The target is the natural killer cell antigen CD94 from Cryptodira, possibly a single domain of it: CPENWFPHGEKCYHFSTETRSWLESQKACCSSGSRLLLIENKEELVEQDFISPLAHSHWIGLSRDRTDKPWMWGNGTAFSTDHSLTGLQKGYMDGDCAFIIGGDLTSGPCNDAKRYICEQLVL

The starting binder is a 67-residue minibinder: SEEEKKERRKELRREMKELLKDIKDKENYEDIERKGEEIIKYFVSIGDKYAERQIRLAVKYLIKINQ

Predicted starting complex, target first:
């Protein structure tokens, strides 16, 4: 993994020190050969012993084009409201970009400046 | 074994939560290094290199964002 990235499994994770809008966060991850964090299931988040505790209002790779459109991960997978991620949602999903705070998945306006989390495959 | 690995991950999660507990109170940046060193010494003593590395990275990050 790059210096100061957290290794876990086949991936490396970067927690930004700076704040950016959601789109600028996505661009920042891409410029380092990575992407905003994808959460495939609740078990993955729990098993990553550092993401849930360290994520304190951090953008992740989940967004929607408009309020009436489905939530989509950066890999093109639709966000499911089935049981696997339902327990992570604590408030209402207001705003079109998702972030993690205190282990909970929620949303906010995409232009808000927040820290963000990038992920990439181990080289 | 699988149960040892599971138990060690529970320990890491617990220690990470403990490290972060005081930061929300914004009074304990000096304590981040001290608490981190104690946790690191524990994981070194039981030979858990993964947990040691994760705590070292977390301490470094938390200090940087609180400056």
């Amino acid at each position: 993994c790059p210096e100061n990235w957290f290794p876990h499994g086949e991936k490396c994770y970067h927690f930004s020190t700076e704040t950016r809008s959601w789109l600028e966060s996505q661009k920042a991850c891409c410029s380092s050969g990575s992407r905003l964090l994808l959460i495939e299931n609740k078990e993955e988040l729990v098993e990553q012993d550092f993401i849930s505790p360290l994520a304190h209002s951090h953008w992740i790779g989940l967004s929607r084009d408009r309020t009436d459109k489905p939530w989509m991960w950066g890999n093109g997978t639709a966000f499911s409201t089935d049981h696997s991620l339902t327990g992570l949602q604590k408030g209402y999903m207001d705003g079109d970009c998702a972030f993690i705070i205190g282990g909970d998945l929620t949303s906010g306006p995409c232009n808000d400046a927040k820290r963000y989390i990038c992920e990439q495959l181990v080289l | 074994s699988e149960e040892e690995k599971k138990e060690r991950r529970k320990e890491l999660r617990r220690e990470m939560k403990e490290l972060l507990k005081d930061i929300k109170d914004k009074e304990n940046y000096e304590d981040i290094e001290r608490k981190g060193e104690e946790i690191i010494k524990y994981f070194v003593s039981i030979g858990d290199k993964y947990a040691e590395r994760q705590i070292r990275l977390a301490v470094k990050y938390l200090i940087k964002i609180n400056q």

The site on CD94 combines a hydrophobic patch (Phe6, Pro7, Phe50, Pro53, Leu54) with acidic Glu47 and Asp49 and polar residues such as Asn4, His8 and Thr17. Binder helix 1 meets the target between Val46 and Leu54, while helix 3 crosses the patch and reaches target Thr17 and Arg115. All structures and binding changes here are computational predictions, not measurements. Each design is compared with the baseline, the best binder up to that point.

## Design 1: R9E, Y50N, K64E

The R9E, Y50N, K64E variant is predicted to lose affinity. Binder Tyr50 hydrogen-bonds to target His8, whereas the shorter Asn50 rests against Pro7 instead. Binder Arg53 gains hydrogen bonds to the target's N-terminal backbone, but these apparently do not compensate for the combined changes.

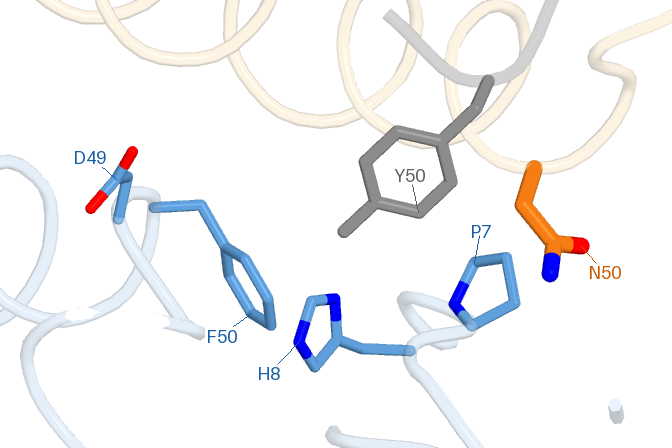
Y50N beside target Pro7, His8, Asp49 and Phe50, with the old side chain gray, the new one orange and target residues blue. Only one of the repeated predictions is pictured each time, with dashes for its possible hydrogen bonds; the discussion ignores those that don't recur across predictions.

## Design 2: L12H, R13Y, K64Y

L12H, R13Y and K64Y yield a binder expected to grip CD94 less firmly than the baseline. Binder Arg13 forms a salt bridge with target Asp49 and a hydrogen bond to the Val46 backbone; neutral tyrosine keeps only packing against Asp49. Binder positions 12, 16 and 20 also lose contacts, suggesting that helix 1 loosens along its length.

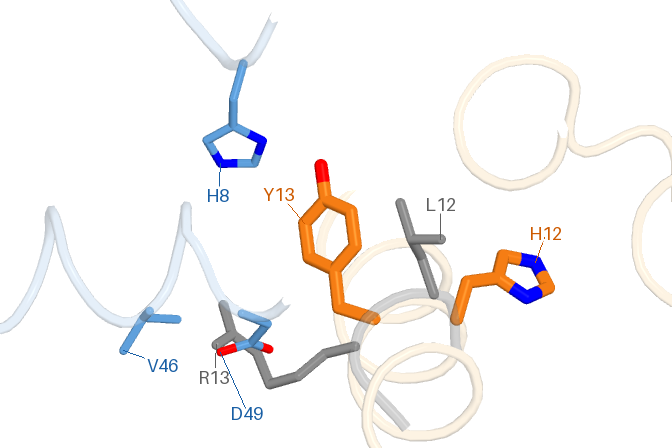
R13Y and L12H near target His8, Val46 and Asp49, with the old binder laid onto the new pose.

## Design 3: L20F, K24R

L20F and K24R in helix 1 have a roughly neutral influence on predicted binding. Phenylalanine covers target Pro53 and Leu54 as leucine does, so this spot seems to tolerate a larger hydrophobic group. Binder Arg24 only grazes target His56. The baseline is unchanged.

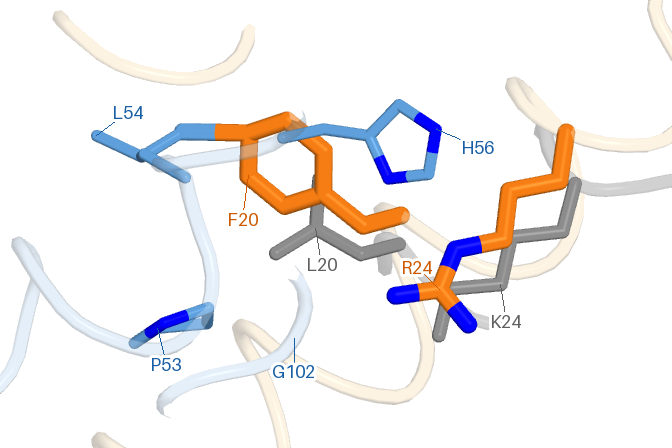
L20F and K24R with target Pro53, Leu54, His56 and Gly102.

## Design 4: R13H, L20V, A58L, I65T

Adding R13H, L20V, A58L and I65T should make binding weaker. Binder His13 gives up the salt bridge to target Asp49, although binder Lys17 forms one. The shorter Val20 no longer reaches target Leu54, and the larger Leu58 loses target Phe6. Poorer hydrophobic fit is a plausible cause, but no substitution is isolated.

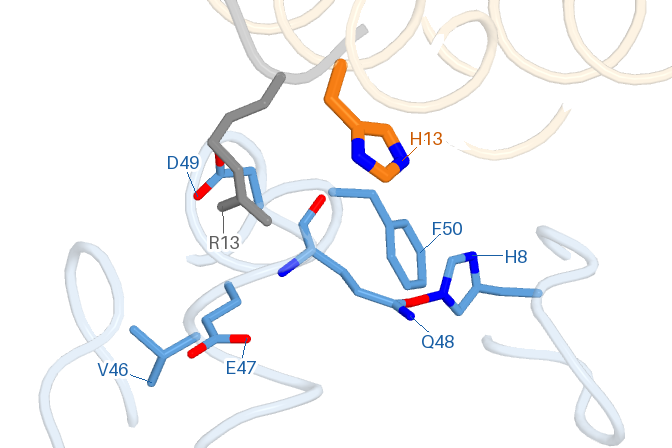
R13H among target His8 and Val46 through Phe50.

## Design 5: R9M, Y50F, L57A, L62F

The R9M, Y50F, L57A, L62F variant suffers a large loss of predicted affinity. No reliable bound structure emerges, so only the old contacts offer clues. Y50F removes the hydroxyl available to target His8, L57A trims a side chain lying on target Asn4 and Phe6, and L62F adds bulk beside target Leu54.

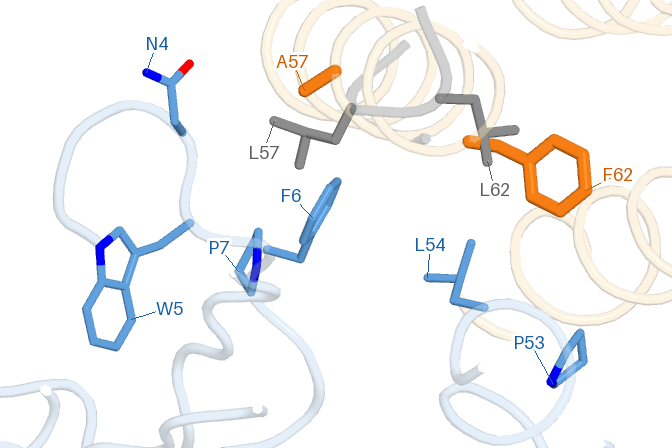
L57A and L62F with target Asn4 through Pro7, Pro53 and Leu54.

## Design 6: A58F, K60R

A58F and K60R yield a binder predicted to hold the target far less firmly. In the baseline, binder Ala58 sits against target Phe6 and Leu54, and Lys60 hydrogen-bonds to target Asn4. A phenyl ring may not fit where a methyl group does, though the variant cannot be placed with enough confidence to confirm crowding.

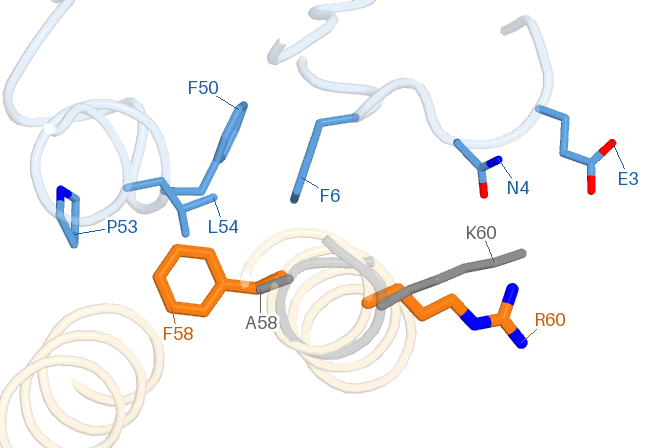
A58F and K60R laid onto the earlier pose, near target Glu3, Asn4, Phe6, Phe50, Pro53 and Leu54.

## Design 7: R13N, R53T, I65E

R13N, R53T and I65E strongly disfavor computed binding, and leave the bound arrangement uncertain. They remove the charge paired with target Asp49, shorten the side chain on target Pro7, and put a carboxylate where isoleucine lies against target Thr17 and Arg115. Any attraction to that arginine seems insufficient to rescue the combination.

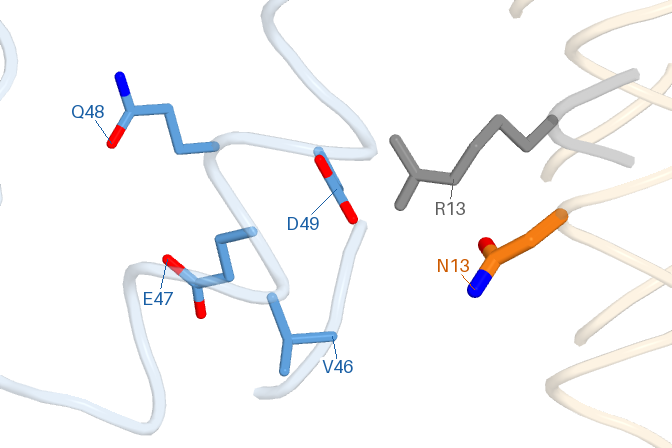
R13N beside target Val46, Glu47, Gln48 and Asp49.

## Design 8: K24S, L57M, K64E

Adding K24S, L57M and K64E is predicted to make binding tighter. Binder Lys24 has no steady partner, but the small, polar Ser24 hydrogen-bonds to the backbone of target Pro53. Flexible Met57 extends its position's packing to target Trp5 and Pro7, and Glu64 stays on target Thr17. The gain comes even though binder Arg13 loses its bonds to target Val46 and Asp49. All three substitutions enter the baseline.

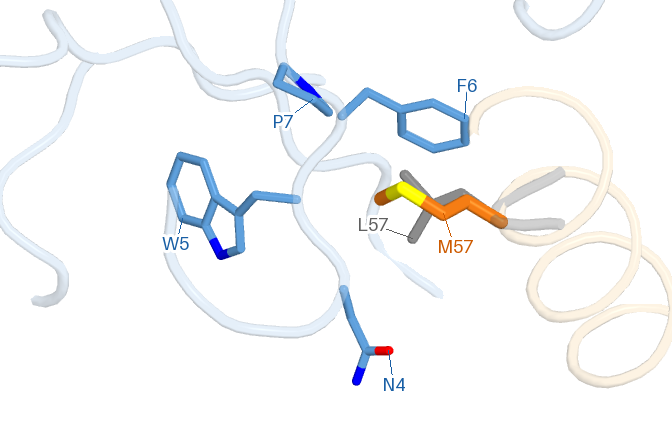
L57M against target Asn4, Trp5, Phe6 and Pro7.

## Design 9: K6R, M16R, K17R, M57L

The K6R, M16R, K17R, M57L variant gains predicted affinity and becomes the baseline. Binder Met16 merely touches target Asp49, while Arg16 adds a salt bridge. Binder Arg17 also reaches Asp49 and hydrogen-bonds to the target's Val46 backbone, so these arginines take over roles that Arg13 originally fills. Binder Arg6 makes no steady contact. Restoring Leu57 gives up target Trp5 and Pro7, which suggests that methionine's wider reach is dispensable.

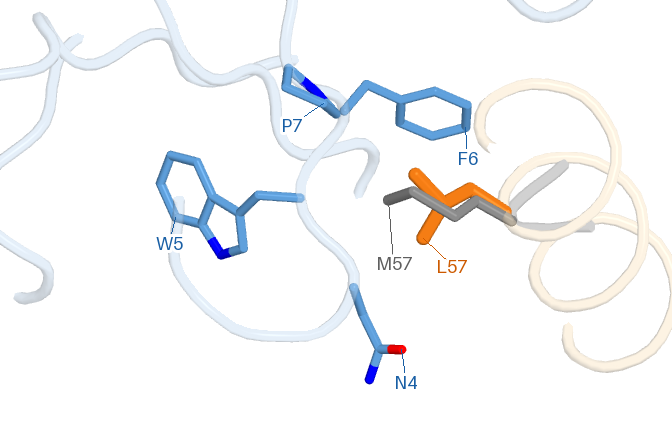
M57L against target Asn4, Trp5, Phe6 and Pro7.

## Design 10: R17V, L20V, L57R, L62W

R17V, L20V, L57R and L62W yield a binder with a much weaker modelled grip and no dependable placement. Valine cannot reproduce arginine's side-chain hydrogen bonding near target Val46. The three replaced leucines all lie on the target's hydrophobic patch, where shrinking one, charging another and enlarging the third probably spoils the fit.

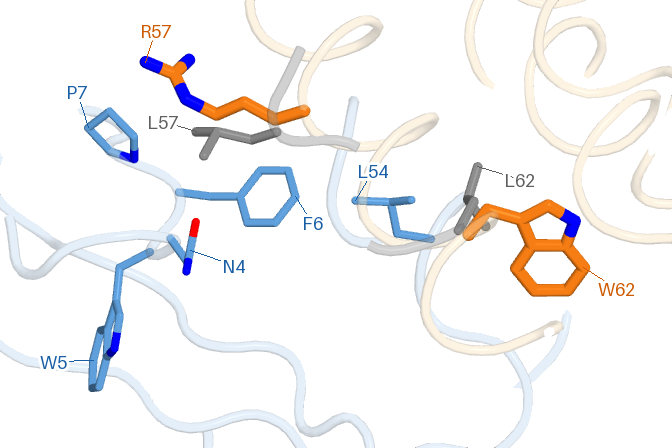
L57R and L62W with target Asn4 through Pro7 and Leu54.

## Design 11: R16I, S24R, Y50N, Q54N

R16I, S24R, Y50N and Q54N within the interface strongly disfavor predicted binding. Binder Ile16 loses the salt bridge to target Asp49, and Asn50 again trades the hydrogen bond to target His8 for contact with Pro7. Binder Arg24 and Asn54 preserve their positions' bonds to the target backbone, making the changes at 16 and 50 the likelier causes.

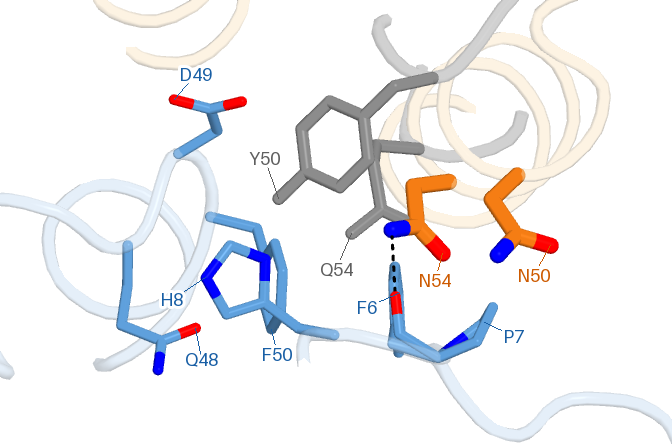
Q54N and Y50N near target Phe6 through His8 and Gln48 through Phe50.

## Design 12: K21R, L57N, K60E, E64N

Adding K21R, L57N, K60E and E64N is expected to make binding far weaker. The new contacts cannot be assigned reliably. L57N puts a polar amide where leucine covers target Phe6, and K60E replaces a hydrogen-bond donor to target Asn4 with an acid that neighboring Glu3 may repel.

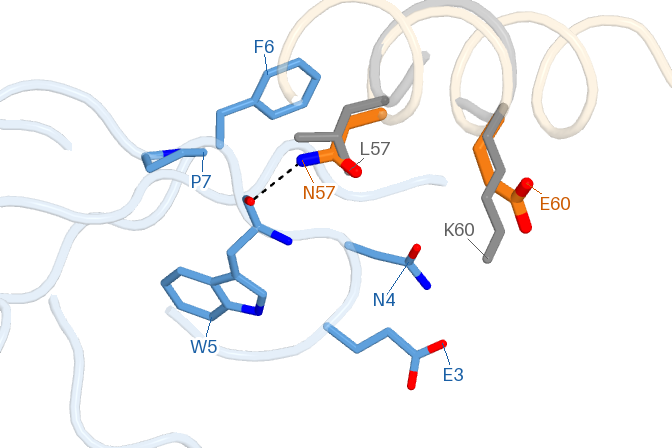
L57N and K60E beside target Glu3 through Pro7.

## Design 13: Y50E, R53I, Q54H

The Y50E, R53I, Q54H variant keeps about the same predicted affinity. Despite their different chemistry, the new binder residues preserve the old interactions: Glu50 hydrogen-bonds to target His8, Ile53 rests on target Pro7, and His54 bonds to that proline's backbone. Added packing between His54 and target Phe6 and Phe50 brings no net gain in this combination, and the baseline stands.

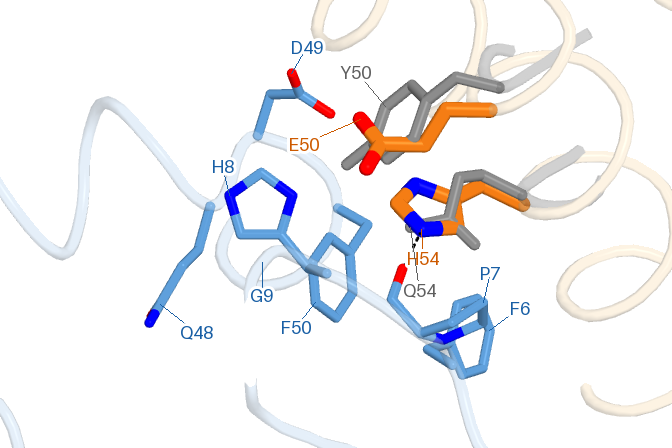
Q54H and Y50E with target Phe6 through Gly9 and Gln48 through Phe50.

## Design 14: Y29P, Q54H

Y29P and Q54H yield a binder predicted to grip CD94 more firmly, and both are carried forward. Binder His54 retains glutamine's hydrogen bond to the target's Pro7 backbone while settling against Phe6, Pro7 and Phe50. A polar ring plausibly suits a backbone group set among aromatic side chains. Binder Pro29, in helix 2, has no steady target contact, although an indirect contribution cannot be excluded.

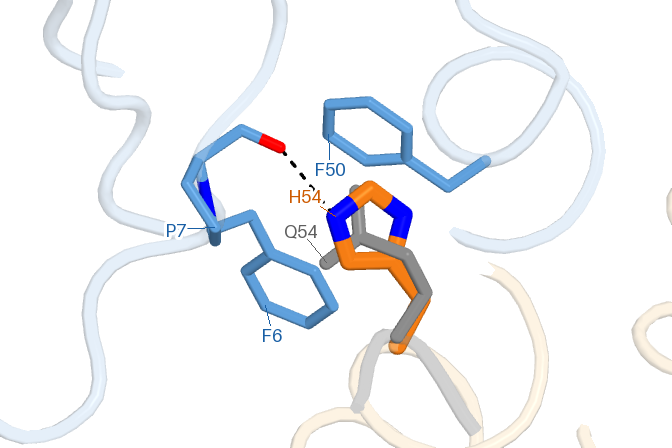
Q54H among target Phe6, Pro7 and Phe50.

## Design 15: R17M, Y61N

R17M and Y61N weigh heavily against computed binding, leaving no trustworthy complex. Binder Tyr61 spans target Phe15, Ser16 and Thr17 and hydrogen-bonds to His58 and the Ser16 backbone. Asparagine is probably too small to do the same. R17M also removes the arginine bonded to target Val46, so responsibility may be shared.

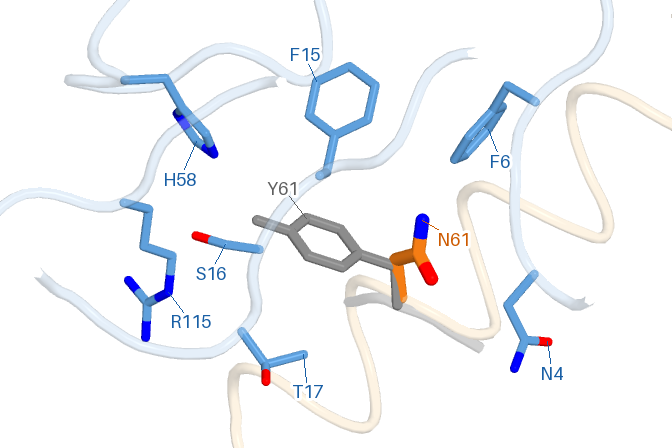
Y61N laid onto the earlier pose, with target Asn4, Phe6, Phe15, Ser16, Thr17, His58 and Arg115.

## Design 16: R16L, R17K, H54N, A58M

Adding R16L, R17K, H54N and A58M should make modelled binding much weaker. Binder position 16 loses its salt bridge to target Asp49, though Arg13 picks one up, and Lys17 has no steady partner. Binder Met58 reaches target Phe50, but Asn54 only brushes the residues that histidine nestles against. Both helices thus give up interactions that the extra bulk apparently cannot replace.

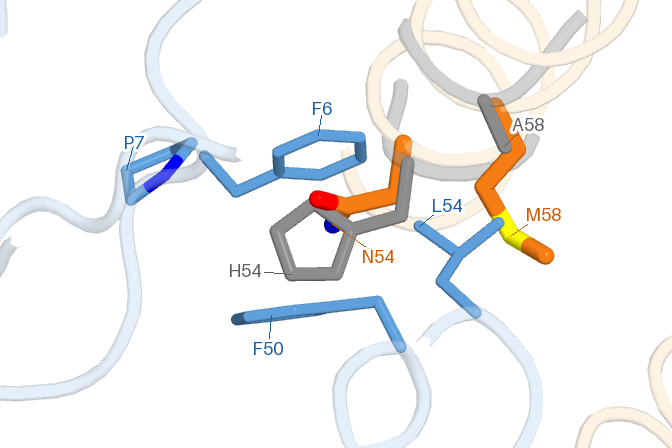
A58M and H54N against target Phe6, Pro7, Phe50 and Leu54.

## Design 17: R16F, R17Q

The R16F, R17Q variant roughly keeps its predicted affinity and is not adopted. Binder Phe16 lies against target Asp49 and Phe50, and Gln17 hydrogen-bonds to the backbone of target Asp49 in place of Val46. Meanwhile, binder Arg13 forms salt bridges with target Glu47 and Asp49. Together these contacts may offset the loss of both arginines.

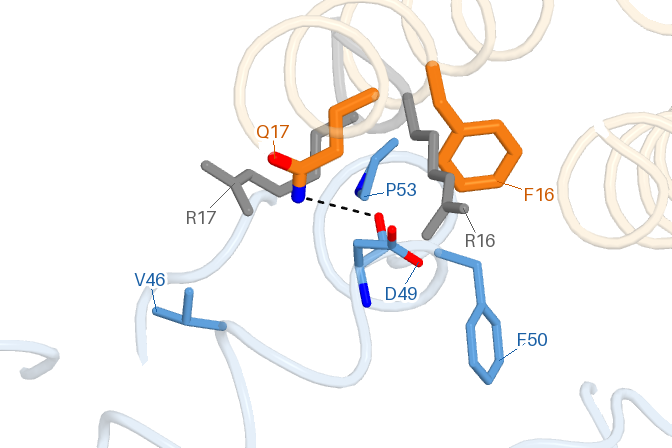
R17Q and R16F near target Val46, Asp49, Phe50 and Pro53.

## Design 18: K21F, I65Q

K21F and I65Q yield a binder expected to hold CD94 far less firmly. Binder Phe21 gains packing on target Ser52 and Pro53, and Gln65 makes a backbone hydrogen bond with target Arg115. However, binder positions 64 and 65 both leave target Thr17, and Leu20 leaves target Leu54. Lost packing may contribute, but the contacts do not fully explain so large a drop.

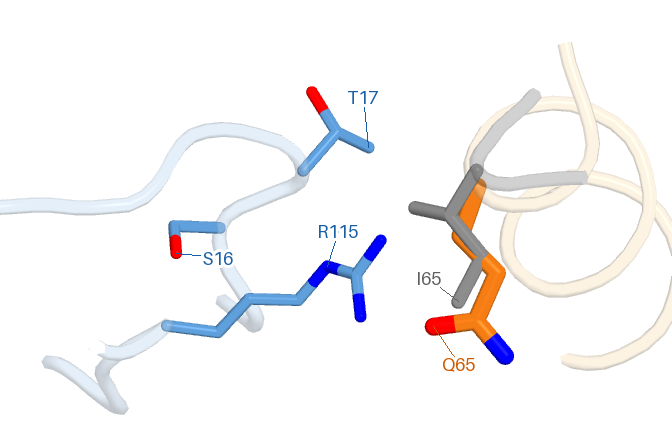
I65Q beside target Ser16, Thr17 and Arg115.

## What the site favors

The best binder overall is design 14: SEEEKRERRKELRRERRELLKDISDKENPEDIERKGEEIIKYFVSIGDKYAERHIRLAVKYLIEINQ

It carries K6R, M16R, K17R, K24S, Y29P, Q54H and K64E, and is predicted to bind far better than the starting binder, with a confidently modelled interface.

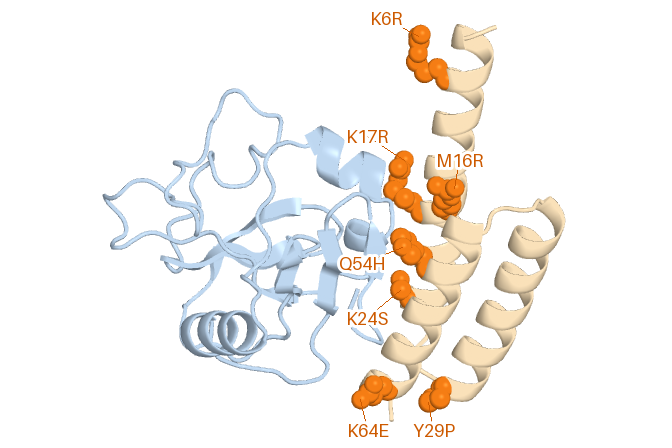
The final complex, with the target pale blue, the binder pale orange and side chains that differ from the start as orange spheres.

On binder helix 1, the predictions favor positive charge facing target Asp49 and hydrogen-bond donors for the nearby backbone. Positions 13, 16 and 17 appear able to share these tasks. Position 20 suits leucine or phenylalanine over target Pro53 and Leu54, and serine at 24 can reach the target backbone.

On binder helix 3, they favor a hydrogen-bonding partner for target His8 at 50, histidine at 54, leucine or methionine at 57, and small alanine at 58. Binder Lys60, Tyr61, Leu62 and Ile65 complete the surface, with the tyrosine supplying both packing and hydrogen bonds.

Because the substitutions come in groups, the cautions are inferences. The predictions argue against bulky residues at binder positions 58 and 62, valine at 20, asparagine at 50 or 61, an acid at 60, and small or polar replacements at 57 and 65. They favor a binder that keeps its close hydrophobic fit while adding polar bonds around it.